A lone tyrosine was the only aromatic residue at this site on the A1S_2505 family phage non-structural protein from Pseudomonadota. The rest of the site lay mostly in loops, where lysines and arginines mixed with leucines and glycines. All structures were computed, and each mutation's effect was inferred from those predictions rather than measured.

Target sequence, possibly a single domain: MKRAFWSGDKIRRLNGKEIFVFGSNPQGRHGAGAARDAMSFGAVRFNGRGLQGSSYALVTKNLKAGFKEKSTGIVYEKEGYLSVSDEQIIDNIKELYACAESMPDYRFYIPYRLECWPNGGVKKSLNGHGAIKMLDLFFKAGTIPINISFHTSLKPYWR

Starting 64-residue minibinder: MTEDEEMQKMYKELKKELKALFKEARKEGYNITDDDIYDILDGEKIKPISEMPEVEELLKEKKK

Predicted starting complex, target first:
């Protein structure tokens, strides 16, 4: 198998044909976590969807109930935890797959890694999904392109 | 209450606390609005404001 996995605590630098995928919101508020890291890779404030610089914004959460995303016409009814449905995230992942397939010389890095709090609880993101659940959504979206790289911590859960 | 419901309650409470904090900051002359809360609410983890250095950083940026 030729699929590559990335390791370490986070992606700090990108070389050549590499894209940093990050969990986004349709508002394009790239304020913290992986989204803040994406700003150093060319993510664009107020652009919440798709390829931007050397990053890709994957909408997985909504910050303000009722927000209308102009580019898609989607109205996000809920805000906060689990604010974007599994079905909508899967559709957004299918868009990512089409992008990755159109760029076969590029490698797309998915930032989710399995980690636990000191008390043993599994860490979850604000979008309401842990890393294993996000991997499941990627599988439900279809065959994962070979040039999409997940963190090594998810390798045991690869199906 | 489920874990999912607890997390959503924490999000709503964090939003409420940020609005109150920013309202008090405006009384002290900070150039900050309720819309600025969304830069904080984009965080990957919900935690108390006292554990969020990004709140202090944003307020420093907005001080007159």
């Amino acid at each position: 198998m030729k699929r590559a996995f990335w390791s370490g605590d986070k992606i700090r630098r990108l070389n050549g044909k590499e894209i940093f995928v990050f969990g986004s919101n349709p508002q394009g508020r790239h304020g913290a976590g992986a989204a803040r890291d994406a700003m150093s890779f060319g993510a664009v404030r107020f652009n919440g969807r798709g390829l931007q610089g050397s990053s890709y914004a994957l909408v997985t959460k909504n910050l303000k109930a009722g927000f209308k995303e102009k580019s898609t016409g989607i109205v996000y009814e809920k805000e906060g935890y689990l604010s974007v449905s599994d079905e909508q995230i899967i559709d957004n992942i299918k868009e990512l797959y089409a992008c990755a397939e159109s760029m076969p010389d590029y490698r797309f890095y998915i930032p989710y890694r399995l980690e636990c709090w000191p008390n043993g609880g599994v860490k979850k993101s604000l979008n309401g999904h842990g890393a294993i659940k996000m991997l499941d959504l990627f599988f439900k979206a279809g065959t994962i392109p070979i040039n999409i790289s997940f963190h090594t911590s998810l390798k045991p859960y690869w199906r | 209450m489920t874990e999912d419901e607890e997390m959503q309650k924490m999000y709503k409470e964090l939003k409420k606390e940020l609005k109150a904090l920013f309202k008090e900051a405006r009384k002290e002359g900070y150039n900050i609005t309720d819309d600025d809360i969304y830069d904080i609410l984009d965080g990957e983890k919900i935690k108390p404001i006292s554990e969020m250095p990004e709140v202090e950083e944003l307020l420093k940026e907005k001080k007159k």

The binder's first helix lay along target E79 to L82, with binder Y11 also reaching the backbone of target L63. Its second helix and the following loop brought D39 and D42 to the target's basic R29, R45 and K61. Each variant was compared with the template, the best design up to that point.

## Variant 1: L41K/E57D

For the L41K/E57D variant, the predicted strength of binding shrank sharply. Binder L41, in a loop, had only grazed target L63 and L126, and E57 in the third helix had no steady contact. No reliable pose emerged. A lysine may have been unwelcome near this basic site, but the mutations were not separated.

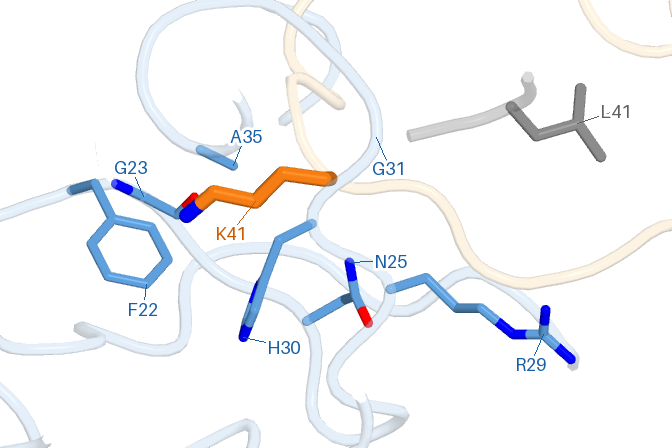
L41K overlaid on the template's pose near target N25, R29 and H30, with the old side chain gray, the new one orange and target residues blue. Here and below, any dashes link polar atoms that lie close in one sampled model; the discussion ignores those that don't recur across predictions.

## Variant 2: Y38W

As a variant of the template, Y38W was a weaker predicted binder. Y38, in the binder's second helix, had rested against target R29, L63 and K64. With tryptophan the binder could not be placed with confidence, perhaps because the larger ring fitted that space poorly.

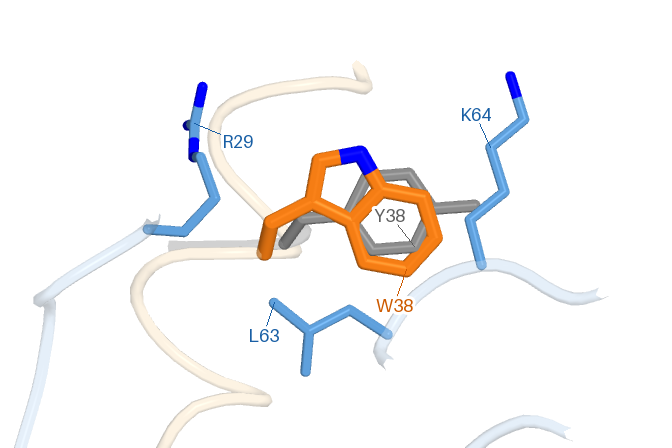
Y38W beside target R29, L63 and K64.

## Variant 3: Y11F/Y38R/D39S/L41G

Once Y11F/Y38R/D39S/L41G was introduced, the binder was expected to hold the target far more loosely. The mutations removed the Y11 hydroxyl that bonded to target L63, the Y38 ring, the D39 charge that paired with target R29 and R45, and the L41 side chain. The pose became uncertain, and no single mutation could be blamed.

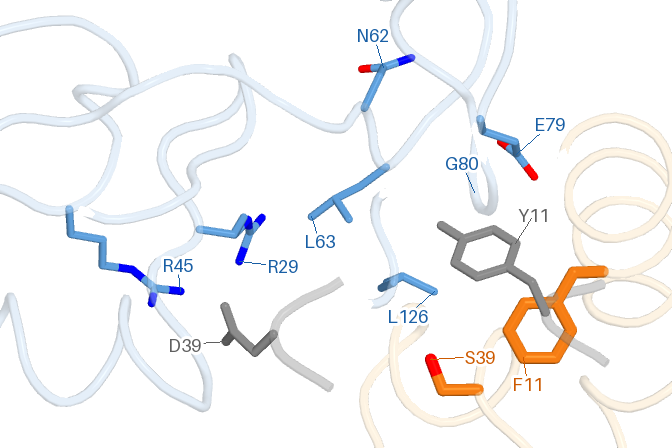
D39S and Y11F overlaid on the template's pose near target R29, R45, L63 and E79.

## Variant 4: D4P

Upon D4P, the modelled complex formed about as readily. Proline, near the start of the binder's first helix, lay against target Y81 and L82 just as aspartate had, suggesting that this contact did not require a charge. The template kept D4.

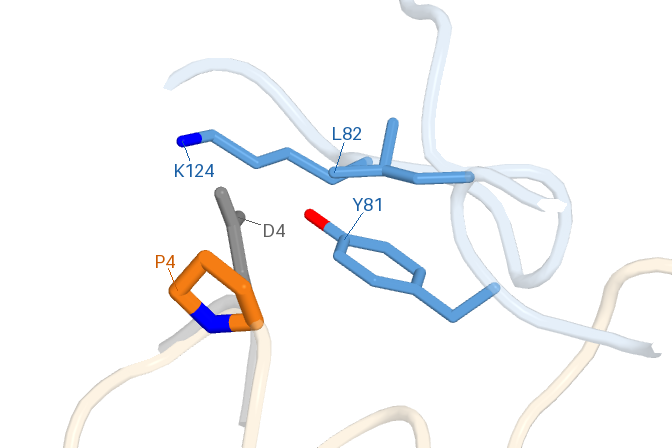
D4P beside target Y81, L82 and K124.

## Variant 5: Q8N/G43P

For Q8N/G43P, the predicted strength of binding grew. In the binder's first helix, N8 kept the packing and backbone hydrogen bond that Q8 had made with target Y81, but lost the bond to E79. In the binder's loop, G43 had brushed target A32 and L126, whereas P43 nestled against K61, L63 and G80.

The pose shifted: binder D42 lost its hydrogen bond to target N25 and settled against A32, while binder D4 and Y11 eased away from target L82 and L126, respectively. Proline may have added nonpolar surface and stiffened the loop, though neither mutation was tested alone. The pair became the template.

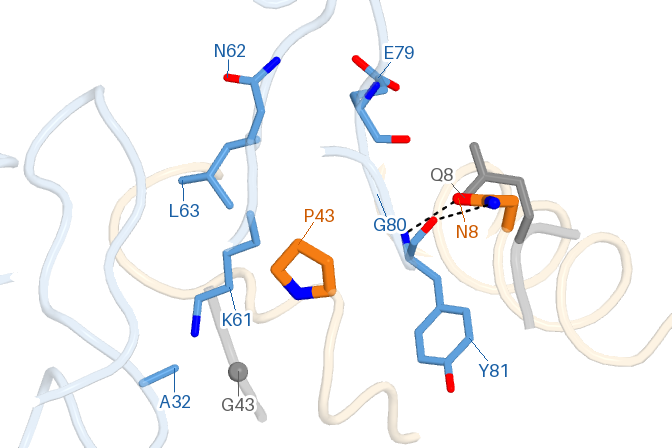
Q8N and G43P with target K61, L63, E79, G80 and Y81.

## Variant 6: E44R

Relative to the new template, E44R was a much weaker predicted binder. E44, in the binder's loop, had leaned on target K61 and formed a salt bridge with it. Arginine gave no trustworthy pose, probably because attraction to that lysine had turned into repulsion.

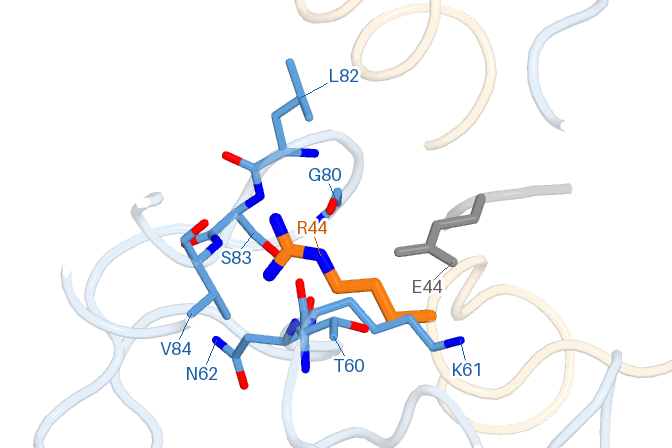
E44R overlaid on the template's pose near target T60, K61 and N62.

## Variant 7: Y11F/D42E

With Y11F/D42E in place, the binder was expected to bind more loosely. F11 lay against target L63, E79 and G80 but had no hydroxyl for the L63 backbone. E42 stayed against target A32 yet lost the salt bridge to K61, suggesting that reach mattered as well as charge. New contacts from binder D35 and E44 to target R29 and N127, respectively, apparently did not compensate.

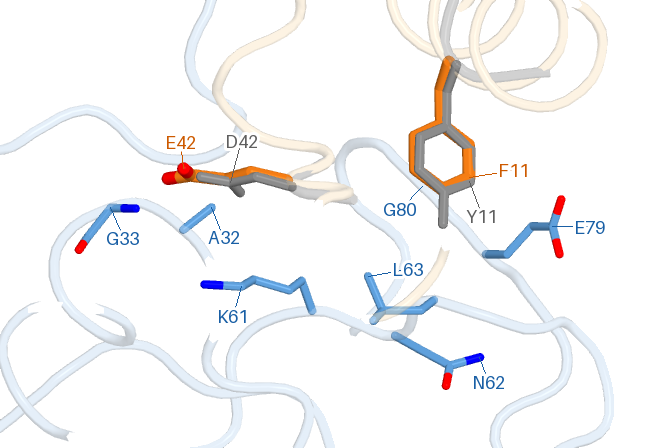
Y11F and D42E with target A32, K61, L63, E79 and G80.

## Variant 8: Y11T/Y38S

Upon Y11T/Y38S, the modelled complex formed far less readily, and its arrangement was uncertain. The binder's tyrosines had covered target R29, L63, K64, E79 and G80. Threonine and serine retained hydroxyls, but were presumably too short to replace the ring packing or the bond from Y11 to L63.

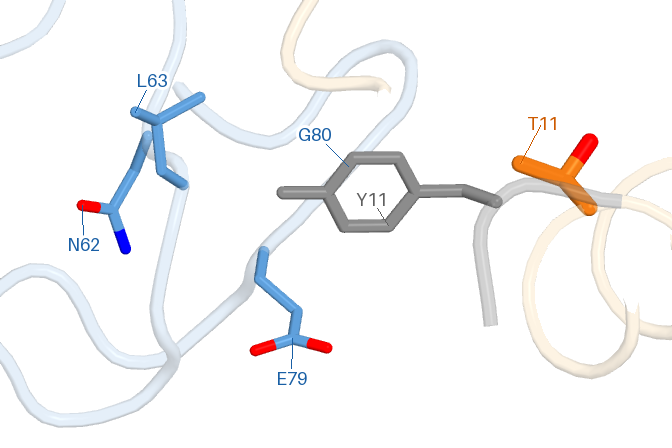
Y11T overlaid on the template's pose near target N62, L63, E79 and G80.

## Variant 9: D39V/P43Y

For D39V/P43Y, the predicted strength of binding fell steeply, with no dependable pose. Valine could not reproduce the ion pairing of binder D39 with target R29 and R45. Tyrosine may also have crowded the space that P43 occupied by target K61, L63 and G80. Either could have caused the loss.

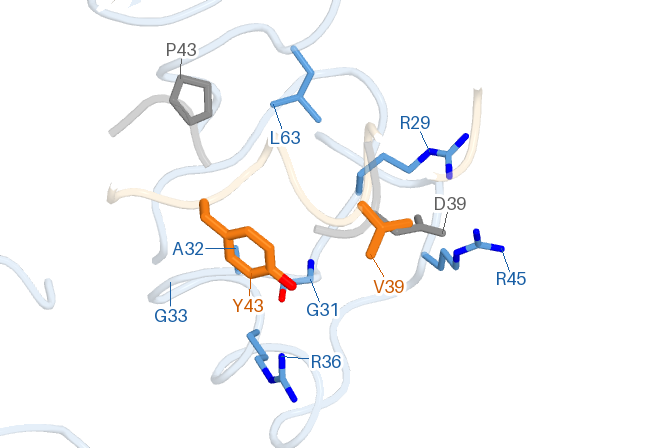
P43Y and D39V overlaid on the template's pose near target R29, R36, R45 and L63.

## Variant 10: D4E

As a variant of the template, D4E was a much stronger predicted binder. In the shifted pose, binder D4 only skimmed target Y81 and L82, whereas E4 packed against them. Binder D35 also gained a backbone-mediated hydrogen bond with target R29. The extra methylene plausibly supplied the missing reach, although proline had touched the same residues in the earlier pose without benefit, so packing may not have been the whole reason. E4 was carried forward.

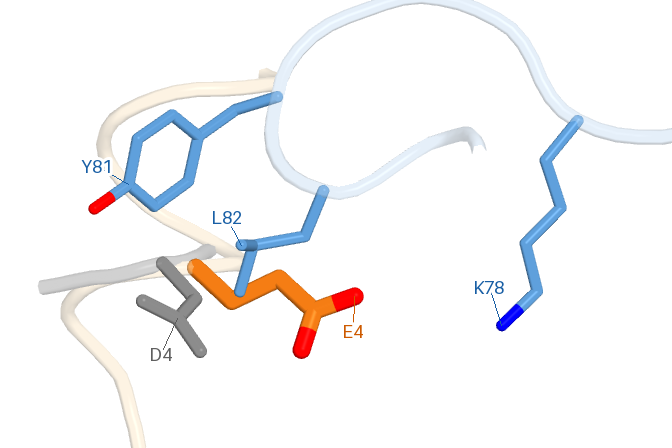
D4E beside target K78, Y81 and L82.

## Variant 11: I40V/K45F

Once I40V/K45F was introduced, the binder was expected to bind more tightly. Position 40, in the binder's second helix, made only glancing contact with target A32 before and after, and loop position 45 had no steady partner in either form. The contacts did not explain the gain. Both mutations entered the template.

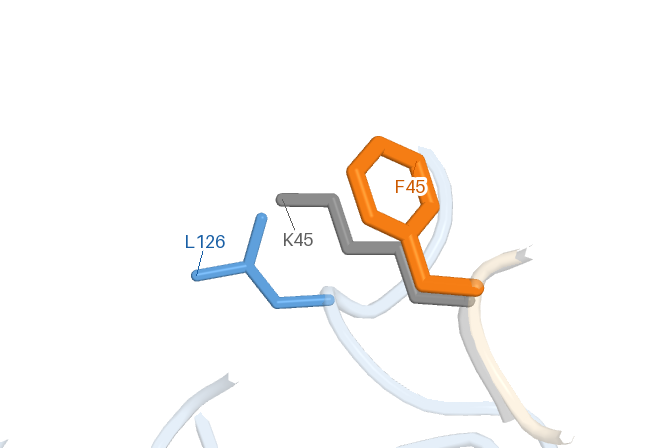
K45F near target L126.

## Variant 12: E17K/E44D/F45D/I49V

Upon E17K/E44D/F45D/I49V, the modelled complex formed more readily. Binder D44 kept the salt bridge to target K61, while giving up the packing of E44 on K61 and N127 and its hydrogen bond to H129. Binder positions 17, 45 and 49 had no lasting target contact before or after. A more acidic loop may have suited the basic site, but no mutation was isolated. This variant became the template.

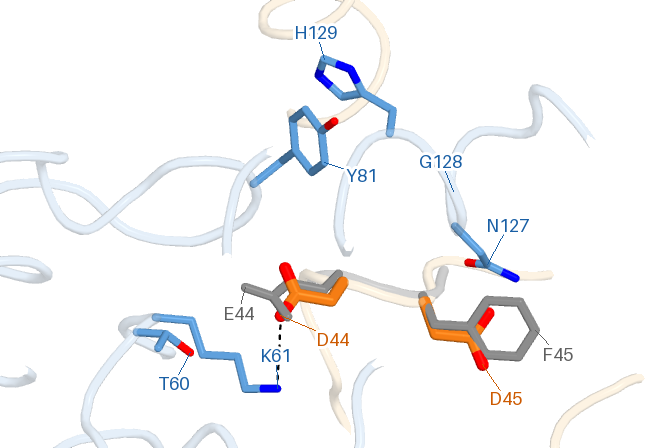
E44D and F45D with target T60, K61, N127 and H129.

## Variant 13: D39W

For D39W, the predicted strength of binding dropped greatly. Binder D39 had formed salt bridges with target R29 and R45, and the bulky, neutral tryptophan left the pose unresolved. As a lone mutation, it supported the inference that these arginines favored a small acidic partner.

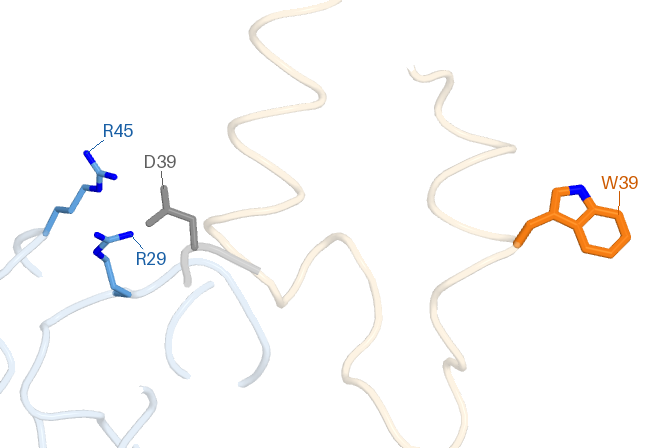
D39W overlaid on the template's pose near target R29 and R45.

## Variant 14: Y11L/K15N

Compared with the template, Y11L/K15N was a far weaker predicted binder and had no convincing pose. Leucine lacked the ring and hydroxyl with which binder Y11 engaged target E79, G80 and L63. Asparagine lacked the charge that paired binder K15 with target E79. Together they probably loosened the first helix's hold on that loop.

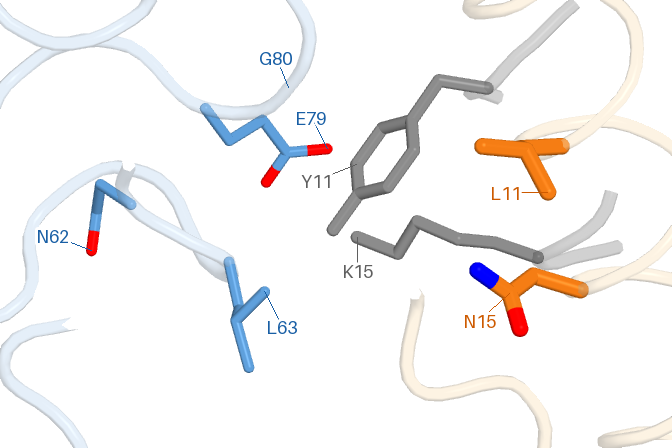
Y11L and K15N overlaid on the template's pose near target L63, E79 and G80.

## Variant 15: E3D/E4P/D39K/D42E

With E3D/E4P/D39K/D42E in place, the binder was expected to bind much more loosely. Binder position 3 lost its faint contact with target Y81 and L126, while P4 still lay on Y81 and L82. K39 put a positive charge beside target R29, and E42 again rested on A32 without pairing with K61. Binder D35 and Y38 also lost contact with R29. The charge reversal was a likely contributor, though its share was unknown.

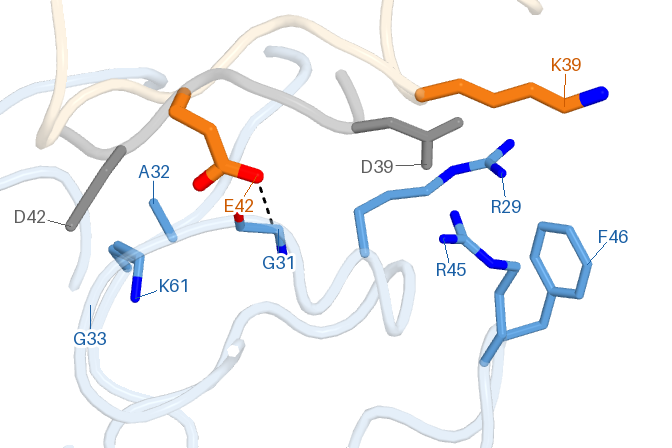
D39K and D42E with target R29, A32, R45 and K61.

## Variant 16: Y11F

Upon Y11F, the modelled complex formed less readily. Binder F11 still packed against target E79 and G80, but the hydrogen bond to the L63 backbone was gone. A new salt bridge between binder E54 and target R36 did not make up for it. This isolated change suggested that the hydroxyl itself contributed.

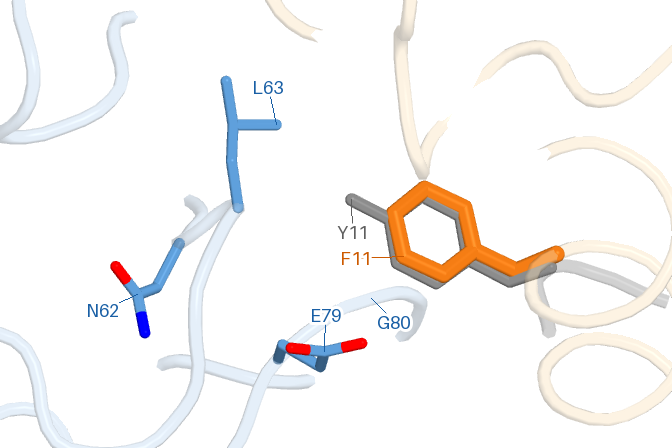
Y11F beside target N62, L63, E79 and G80.

## The resulting design

The best design was variant 12, which differed from the start by D4E/Q8N/E17K/I40V/G43P/E44D/K45D/I49V. It had a confidently modelled interface and was predicted to bind far better than the starting design.

Final sequence: MTEEEEMNKMYKELKKKLKALFKEARKEGYNITDDDIYDVLDPDDIKPVSEMPEVEELLKEKKK

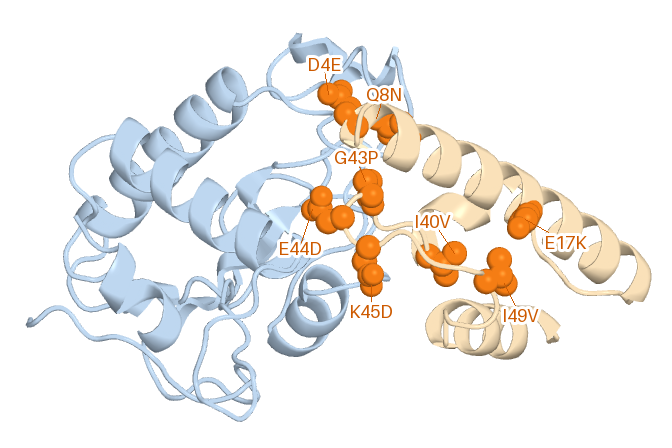
The whole final complex, with the target pale blue, the binder pale orange and side chains that differ from the start as orange spheres.

## What the predictions favored

On the binder's first helix, the predictions favored glutamate at 4, against target Y81 and L82, and tyrosine at 11, with its ring on target E79 and G80 and its hydroxyl at the L63 backbone. Binder M7 and N8 also lay on target Y81, and K15 paired with E79.

On the second helix and loop, they favored Y38 against target R29, L63 and K64, and the compact P43 against K61, L63 and G80, though that proline was never tested alone. Binder acids matched the basic site: D35 with R29, D39 with R29 and R45, D42 and D44 with K61, and E57 on the third helix with R36.

The predictions argued against a positive charge at binder position 44, tryptophan at 38 or 39, and losing the hydroxyl at 11. Every replacement of D39 fared badly. Lengthening D42 and replacing L41 also looked unfavorable, although both were seen only alongside other mutations.